Student: A phenylalanine juts from a helix of the cyanobacterial clock protein KaiA, among lysines and glutamates. How does a nanobody fit such a site?

The target sequence is: MDYEHPLTQKLKERLGYLGVYYKRNSQLFFRNLSDTEKQKLLEILKFKYREILLNYFANKHYLNQKIDEFTDTLFFTDIAISQVVEIHMELMDEFAKQLKIEGRNDEILLDYRLTLIDVMAHLCEMYRRSIPNESDIL

The starting nanobody is: QVQLVESGGGLVQPGGSLRLSCAASRSFDSLDDSGWYRQAPGKERESVASHFSSGLIKYADSVKGRFTISRDNAKNTVYLQMNSLKPEDTAVYYCTTVNTRYAYFSWGQGTQVTVSS

The predicted pose of the binder on its target:
């Protein structure tokens, strides 16, 4: 019997229910926000992602909901994917500094790549399913 | 869309107190963050206090220990209690909410706070 990686199985179960077309309001896209609003949104996103990272391996029953809420924000605001990676790397740098102060091994930071993969897989699937299907109704 | 109406601004002496209120046209839900911004003449608008939907509260360094943000969900109202006011607190204060799922921001019209002897 082949072993399936736990993340792959989790993604199959969670992403199997994405099947609706998403409409987005471009006036609410990140690029169309004021500078003040952009700064506030980035603060919110960093806060939300930090909480996801800190709880990713703690078996919290609400984690999937928090990931869904986070990816919704990323999708509906059309924020650049590079910005999401930058938020991740900023947090990895912050965590590395804290681990050094505590005298702890930093190998756990590699495990947080699974969190980024989880978020990216969700976001990619949302974009894939948002492509209009012009042949659905004839 | 949320409409926000601020009140409670005015003229006050240094060391005085004011309480700003921001009434929202609909109830807050678990995805709405609330906050207060201010803009002094010739300066950019700056964050003063934030009340995150999680219950986390954040203040600008310049107001910590003097200002308190609170939210009364039953009254659909966000408050800013301002104590030990200084002349540098003189500004137009704006209430804001944001639906964090869509990044839908709503702003009040602003209320003037003037701290002068």
């Amino acid at each position: 019997m082949d072993y399936e990686h736990p993340l792959t199985q989790k993604l199959k179960e969670r992403l199997g229910y994405l099947g609706v077309y998403y409409k987005r309001n471009s006036q609410l896209f990140f690029r169309n926000l004021s500078d003040t609003e952009k700064q506030k949104l980035l603060e919110i996103l960093k806060f939300k992602y930090r909480e996801i990272l800190l709880n990713y391996f703690a078996n919290k029953h609400y984690l999937n909901q928090k990931i869904d809420e986070f990816t919704d924000t990323l999708f509906f605001t059309d924020i650049a994917i590079s910005q999401v990676v930058e938020i991740h790397m900023e947090l990895m740098d912050e965590f590395a500094k804290q681990l050094k102060i505590e005298g702890r091994n930093d190998e756990i930071l590699l495990d947080y790549r699974l969190t980024l993969i989880d978020v990216m897989a969700h976001l990619c699937e949302m974009y894939r399913r948002s492509i209009p299907n012009e042949s659905d109704i004839l | 869309q949320v409409q926000l109406v601020e009140s409670g601004g005015g003229l006050v002496q240094p060391g005085g107190s004011l309480r700003l209120s921001c009434a929202a046209s609909r109830s807050f839900d678990s995805l709405d963050d609330s906050g207060w911004y201010r803009q002094a003449p010739g300066k950019e608008r700056e964050s003063v206090a934030s009340h995150f939907s999680s219950g986390l509260i954040k203040y600008a360094d310049s107001v910590k220990g003097r200002f308190t943000i609170s939210r009364d969900n039953a009254k659909n109202t966000v408050y800013l209690q301002m104590n030990s006011l200084k002349p540098e607190d003189t500004a137009v204060y704006y209430c804001t909410t944001v639906n964090t799922r869509y990044a839908y921001f709503s702003w009040g019209q602003g209320t003037q706070v003037t701290v002068s002897s």

Tutor: Its CDR2 covers that residue, KaiA's F47, while CDR3 reaches across to KaiA's L41, T73 and F76. All structures and binding effects here are model predictions, and experiments might show otherwise. Numbering runs sequentially along each chain, without an antibody scheme. Replaced residues are always the binder's, and the residues they touch are KaiA's. Each trial builds on the best design so far, the reference.

Student: The first trial makes F52L, S54Y and K58Y in CDR2. F52 rests against E43 and I44, S54 touches F47, and K58 forms a salt bridge with E43. What happens?

Tutor: Computed binding goes down sharply, and the nanobody cannot be placed reliably. Losing the charge opposite E43 may contribute, as may crowding beside F47.

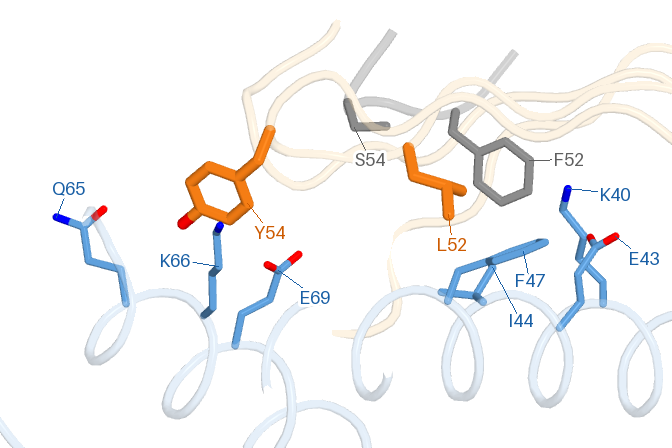
Binder replacements F52L and S54Y near KaiA's E43, I44 and F47, with old side chains gray, new ones orange and target residues blue. Here and below, any dashes link polar atoms that lie close in one sampled model; a bond that most other predictions lack is treated as absent in the text.

Student: What about S50G, T100L and F105Y? S50 hydrogen-bonds to K40, T100 touches I44 and K48 with a backbone hydrogen bond to T73, and F105 lies against L33, E37 and K40.

Tutor: The variant is predicted to bind far worse. Its position is too uncertain to reveal which replacement is responsible.

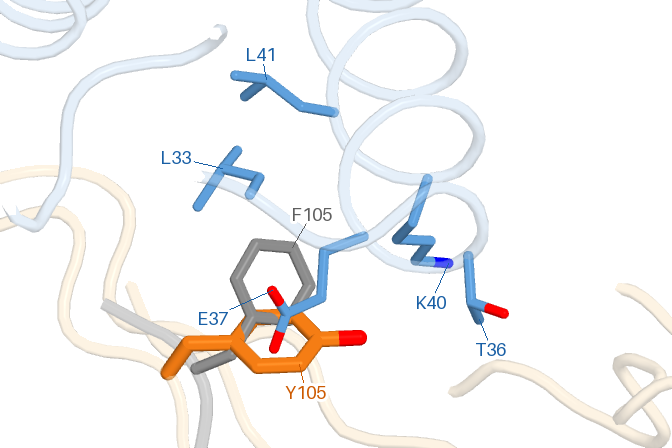
F105Y overlaid on the reference pose, near KaiA's L33, E37 and K40.

Student: And L31I, S54V and K58R? L31, in CDR1, touches E69, while S54 meets F47 and K58 pairs with E43.

Tutor: They underperform badly in silico, leaving no dependable pose. Arginine preserves the positive charge, so keeping that charge is apparently not enough in this combination.

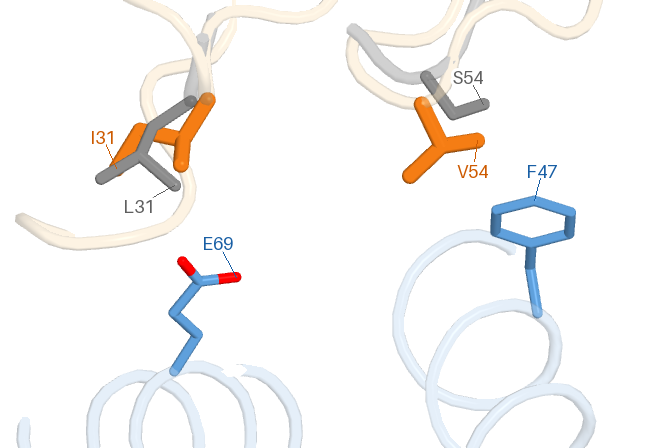
S54V and L31I overlaid on the reference pose, near KaiA's F47 and E69.

Student: Next come F52I, L56P and T100R. F52 contacts E43 and I44, L56 leans on F47, and T100 meets I44, K48 and T73.

Tutor: This set is predicted to impair binding. I52 keeps both partners and adds F47, and R100 reaches E69 and makes backbone hydrogen bonds with K48 and T73. But P56 only grazes F47. Losing leucine's cover there, or constraining the backbone with proline, may outweigh the gains.

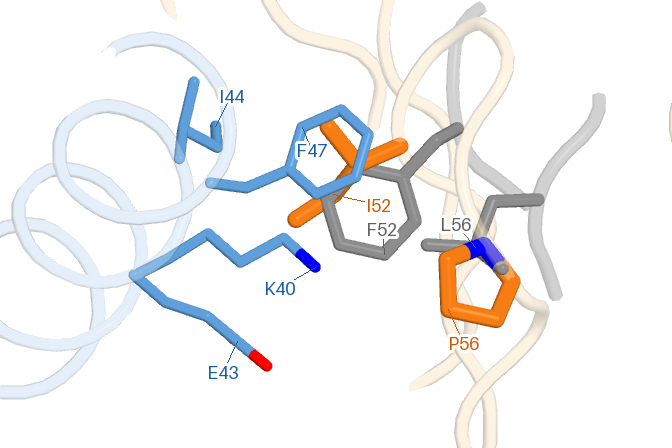
F52I and L56P beside KaiA's E43, I44 and F47.

Student: How do L31F, F52Y and R101Q fare? L31 touches E69, F52 touches E43 and I44, and R101 in CDR3 forms a salt bridge with D72.

Tutor: Computed binding goes down a long way. F31 still meets E69 and Y52 lies on I44 and F47, but Q101 merely brushes D72, T73 and F76. The lost salt bridge is a plausible cause, though it is not tested alone.

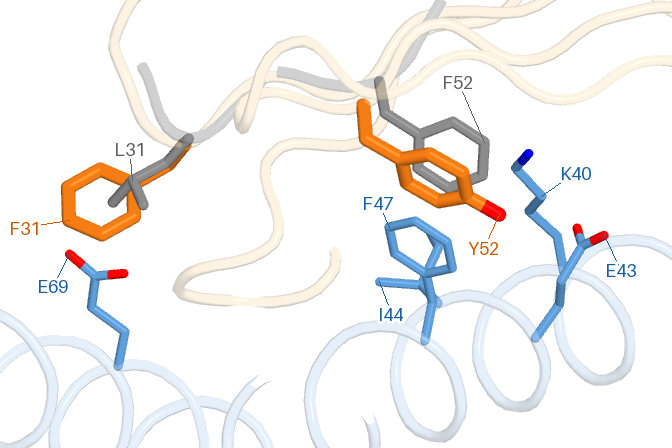
F52Y and L31F beside KaiA's I44, F47 and E69.

Student: What of F52E, Y104M and F105N? F52 sits on E43 and I44, Y104 on L28, and F105 against L33, E37 and K40.

Tutor: They are predicted to be very harmful, and no trustworthy pose emerges. Removing these aromatic rings probably costs nonpolar contact, and glutamate could repel E43.

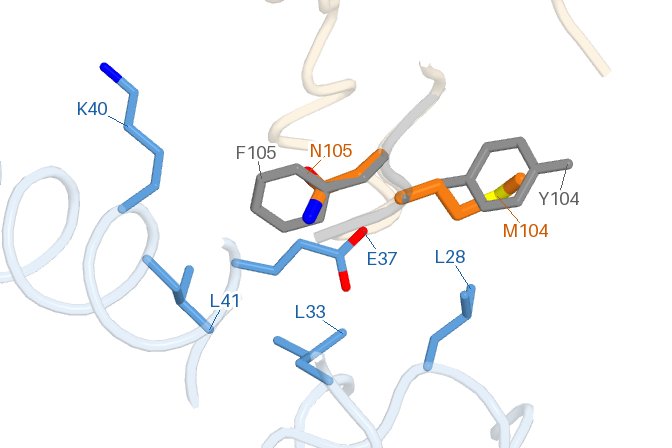
F105N and Y104M overlaid on the reference pose, near KaiA's L28, L33 and E37.

Student: Then F52I, S53N and G55E, all in CDR2? F52 has E43 and I44 as partners, while S53 and G55 have no consistent ones.

Tutor: This variant is predicted to bind better and becomes the reference. I52 touches E43 and F47, N53 touches F47 and hydrogen-bonds to K48, and E55 also lies against F47. Elsewhere, KaiA's K40 gains a salt bridge with binder D33 and a backbone hydrogen bond with binder H51. Enclosing F47 and pairing the lysines may together outweigh E55's closeness to the like-charged E51.

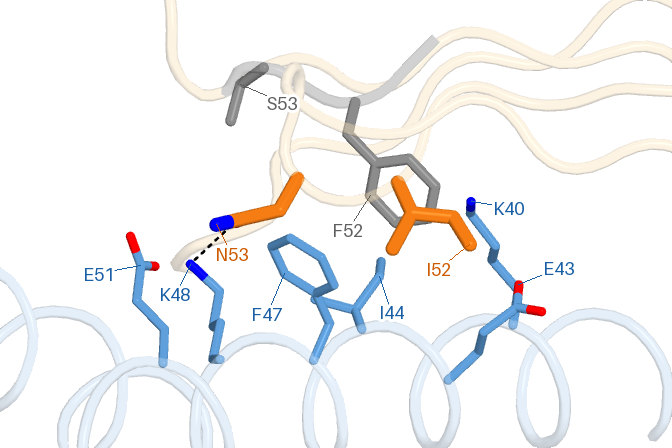
F52I and S53N beside KaiA's E43, F47 and K48.

Student: From that reference, what do D33H, I52L and A103L do? D33 pairs with K40, I52 touches E43 and F47, and A103 touches L41.

Tutor: They are predicted to impair binding severely, with no reliable placement. Histidine would likely forfeit the salt bridge, and either leucine might fit poorly.

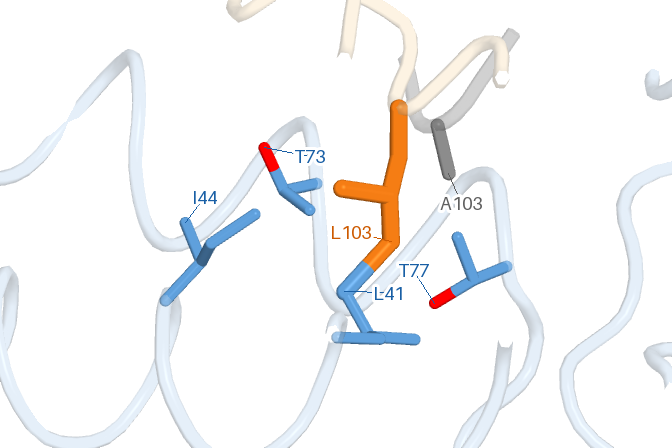
A103L beside KaiA's L41, I44, T73 and T77.

Student: And F28L, A103P and Y104R? Binder F28, in CDR1, makes no lasting contact, A103 touches L41, and Y104 touches KaiA's L28.

Tutor: Computed binding goes up, and all three carry into the new reference. P103 keeps L41 and adds T73 and T77, R104 still meets KaiA's L28, and the binder's own L28 stays out of contact. Binder Y102 also gains a hydrogen bond to D72. Proline may fill a small hollow while stiffening CDR3, but its share of the gain is unknown.

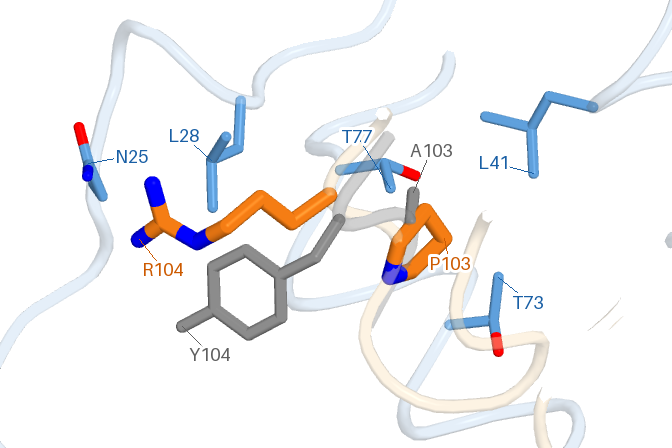
A103P and Y104R beside KaiA's L28, L41, T73 and T77.

Student: What follows from S50G, N53S and P103F? S50 now only skims K40, N53 engages F47 and K48, and P103 sits against L41, T73 and T77.

Tutor: The variant underperforms heavily in silico. F103 spreads over L33, E37, K40, L41, I44 and T77, but S53 retains only F47 and G50 has no regular partner. Binder D33 and V98 lose packing against K40, and Y102 loses its hydrogen bond to D72. The large ring may win its contacts by displacing its neighbors.

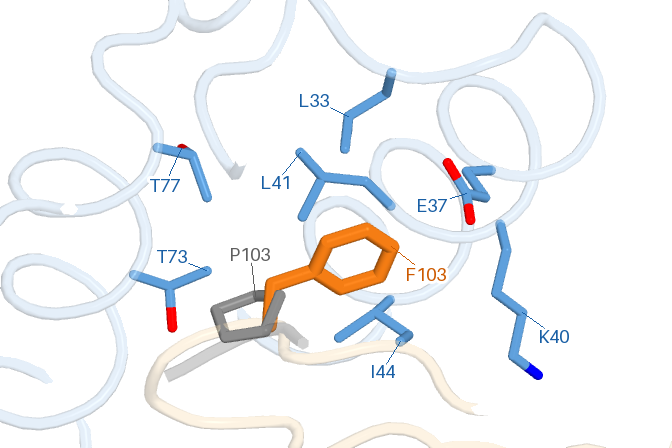
P103F beside KaiA's L33, K40, L41 and T77.

Student: How about L56F, T100F and F105V? L56 covers F47, T100 touches I44 and has its backbone bond to T73, and F105 meets L33, E37 and K40.

Tutor: They are predicted to be strongly harmful, and the pose is unresolved. All the new side chains are hydrophobic, so the trouble may be size: too much at 56 or 100, or too little at 105.

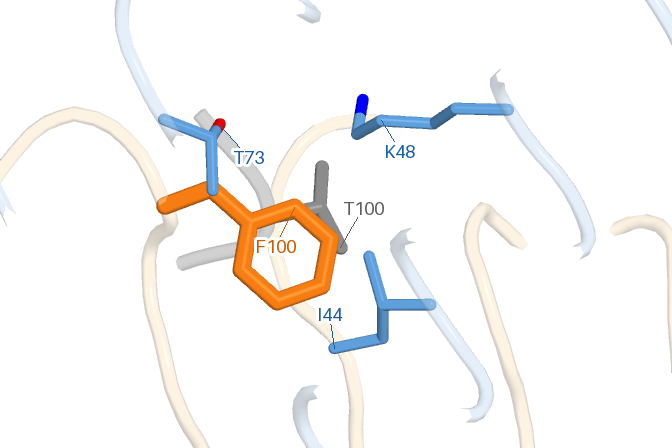
T100F overlaid on the reference pose, near KaiA's I44, K48 and T73.

Student: And S50L, N53W and Y102R? S50 skims K40, N53 engages F47 and K48, and Y102 hydrogen-bonds to D72 while resting on F76.

Tutor: Computed binding goes down steeply, and the nanobody shifts. W53 touches KaiA's K48, E51, I52 and K66 and hydrogen-bonds to E69, but leaves F47. R102 keeps only F76, and L50 grazes E43 and I44. Binder D33 switches its salt bridge from K40 to K48, and framework Y37 moves from T36 to K40. The new contacts seem a poor trade for the original arrangement.

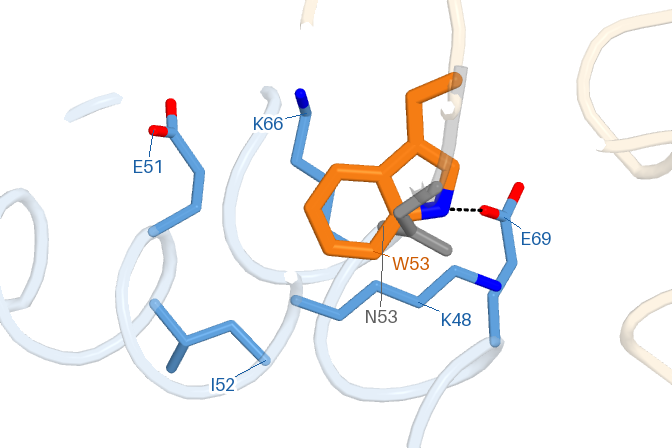
N53W near KaiA's K48, E51, K66 and E69, with the reference overlaid on the new pose.

Student: What about L31W, E55I and V98I? L31 hardly reaches E69, E55 lies on F47 near E51, and V98 in CDR3 touches K40.

Tutor: This design is predicted to bind much worse and has no credible pose. Any relief of repulsion from E51 seems overwhelmed, perhaps by added bulk at 31 or 98.

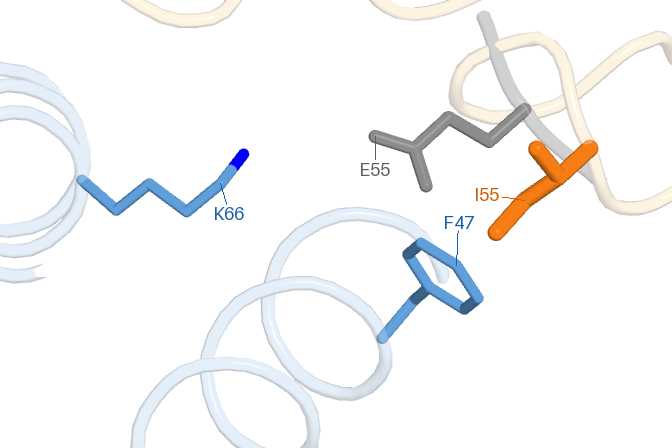
E55I beside KaiA's F47 and K66.

Student: Suppose the replacements are I52V, V98N and T100L. I52 rests on F47, V98 on K40, and T100 meets I44 and T73.

Tutor: They are predicted to impair binding greatly, leaving the contacts uncertain. Valine may fall short of F47, asparagine may suit lysine's hydrocarbon stem poorly, and leucine may not fit threonine's space.

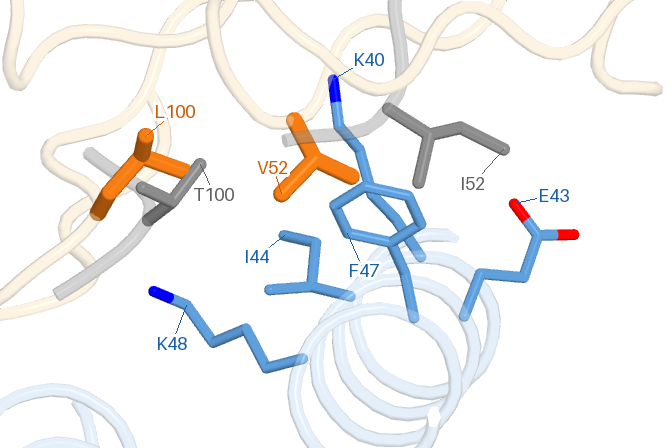
T100L and I52V beside KaiA's I44, F47 and K48.

Student: And S50Y, T100A and F105Y? S50 brushes K40, T100 meets I44 and T73, and F105 lies against L33, E37 and K40.

Tutor: The combination underperforms by a wide margin in silico and cannot be positioned with confidence. Either tyrosine could crowd K40, and alanine could lose contact with I44.

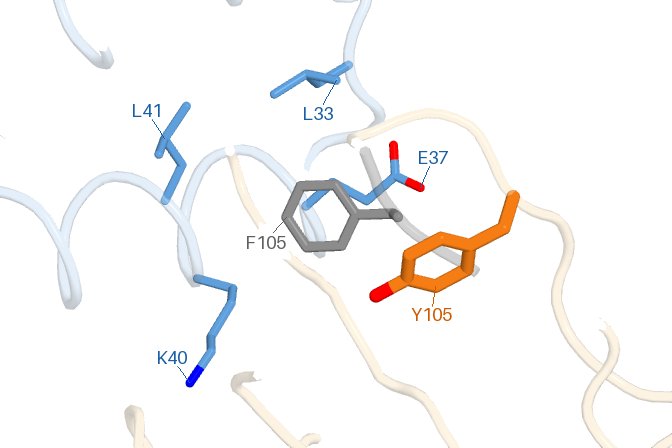
F105Y overlaid on the reference pose, near KaiA's L33, E37, K40 and L41.

Student: Which design is best overall?

Tutor: The one combining F52I, S53N and G55E with F28L, A103P and Y104R, which is predicted to bind far better than the start and has a confidently modelled interface.

Its sequence is: QVQLVESGGGLVQPGGSLRLSCAASRSLDSLDDSGWYRQAPGKERESVASHINSELIKYADSVKGRFTISRDNAKNTVYLQMNSLKPEDTAVYYCTTVNTRYPRFSWGQGTQVTVSS

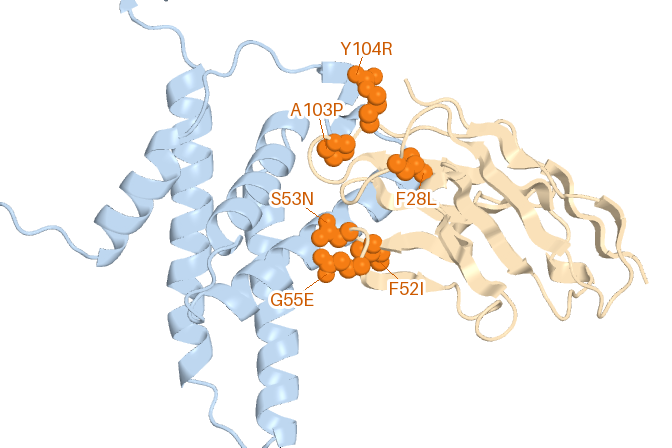
The final complex, with KaiA pale blue, the nanobody pale orange and side chains that differ from the start as orange spheres.

Student: So what does this target want from a binder?

Tutor: The predictions favor surrounding KaiA's F47 with medium-sized side chains, here binder I52, N53, E55 and L56. They also favor partners for the nearby charges: binder D33 for K40, K58 for E43, N53 for K48, and R101 and Y102 for D72. In CDR3 they favor compact residues, with V98 against K40, T100 against I44 and T73, and P103 against L41, T73 and T77. Aromatic rings complete the interface, with binder Y102 on F76, F105 on L33, and framework Y37 and W107 on T36.

They disfavor combinations that remove those salt bridges, put large rings at 53 or 103, or replace S50, T100 or F105. Since every replacement comes with others, these are cautions rather than verdicts on single residues. Extra contacts from a bulky side chain are not expected to help if they cost the neighboring pairings.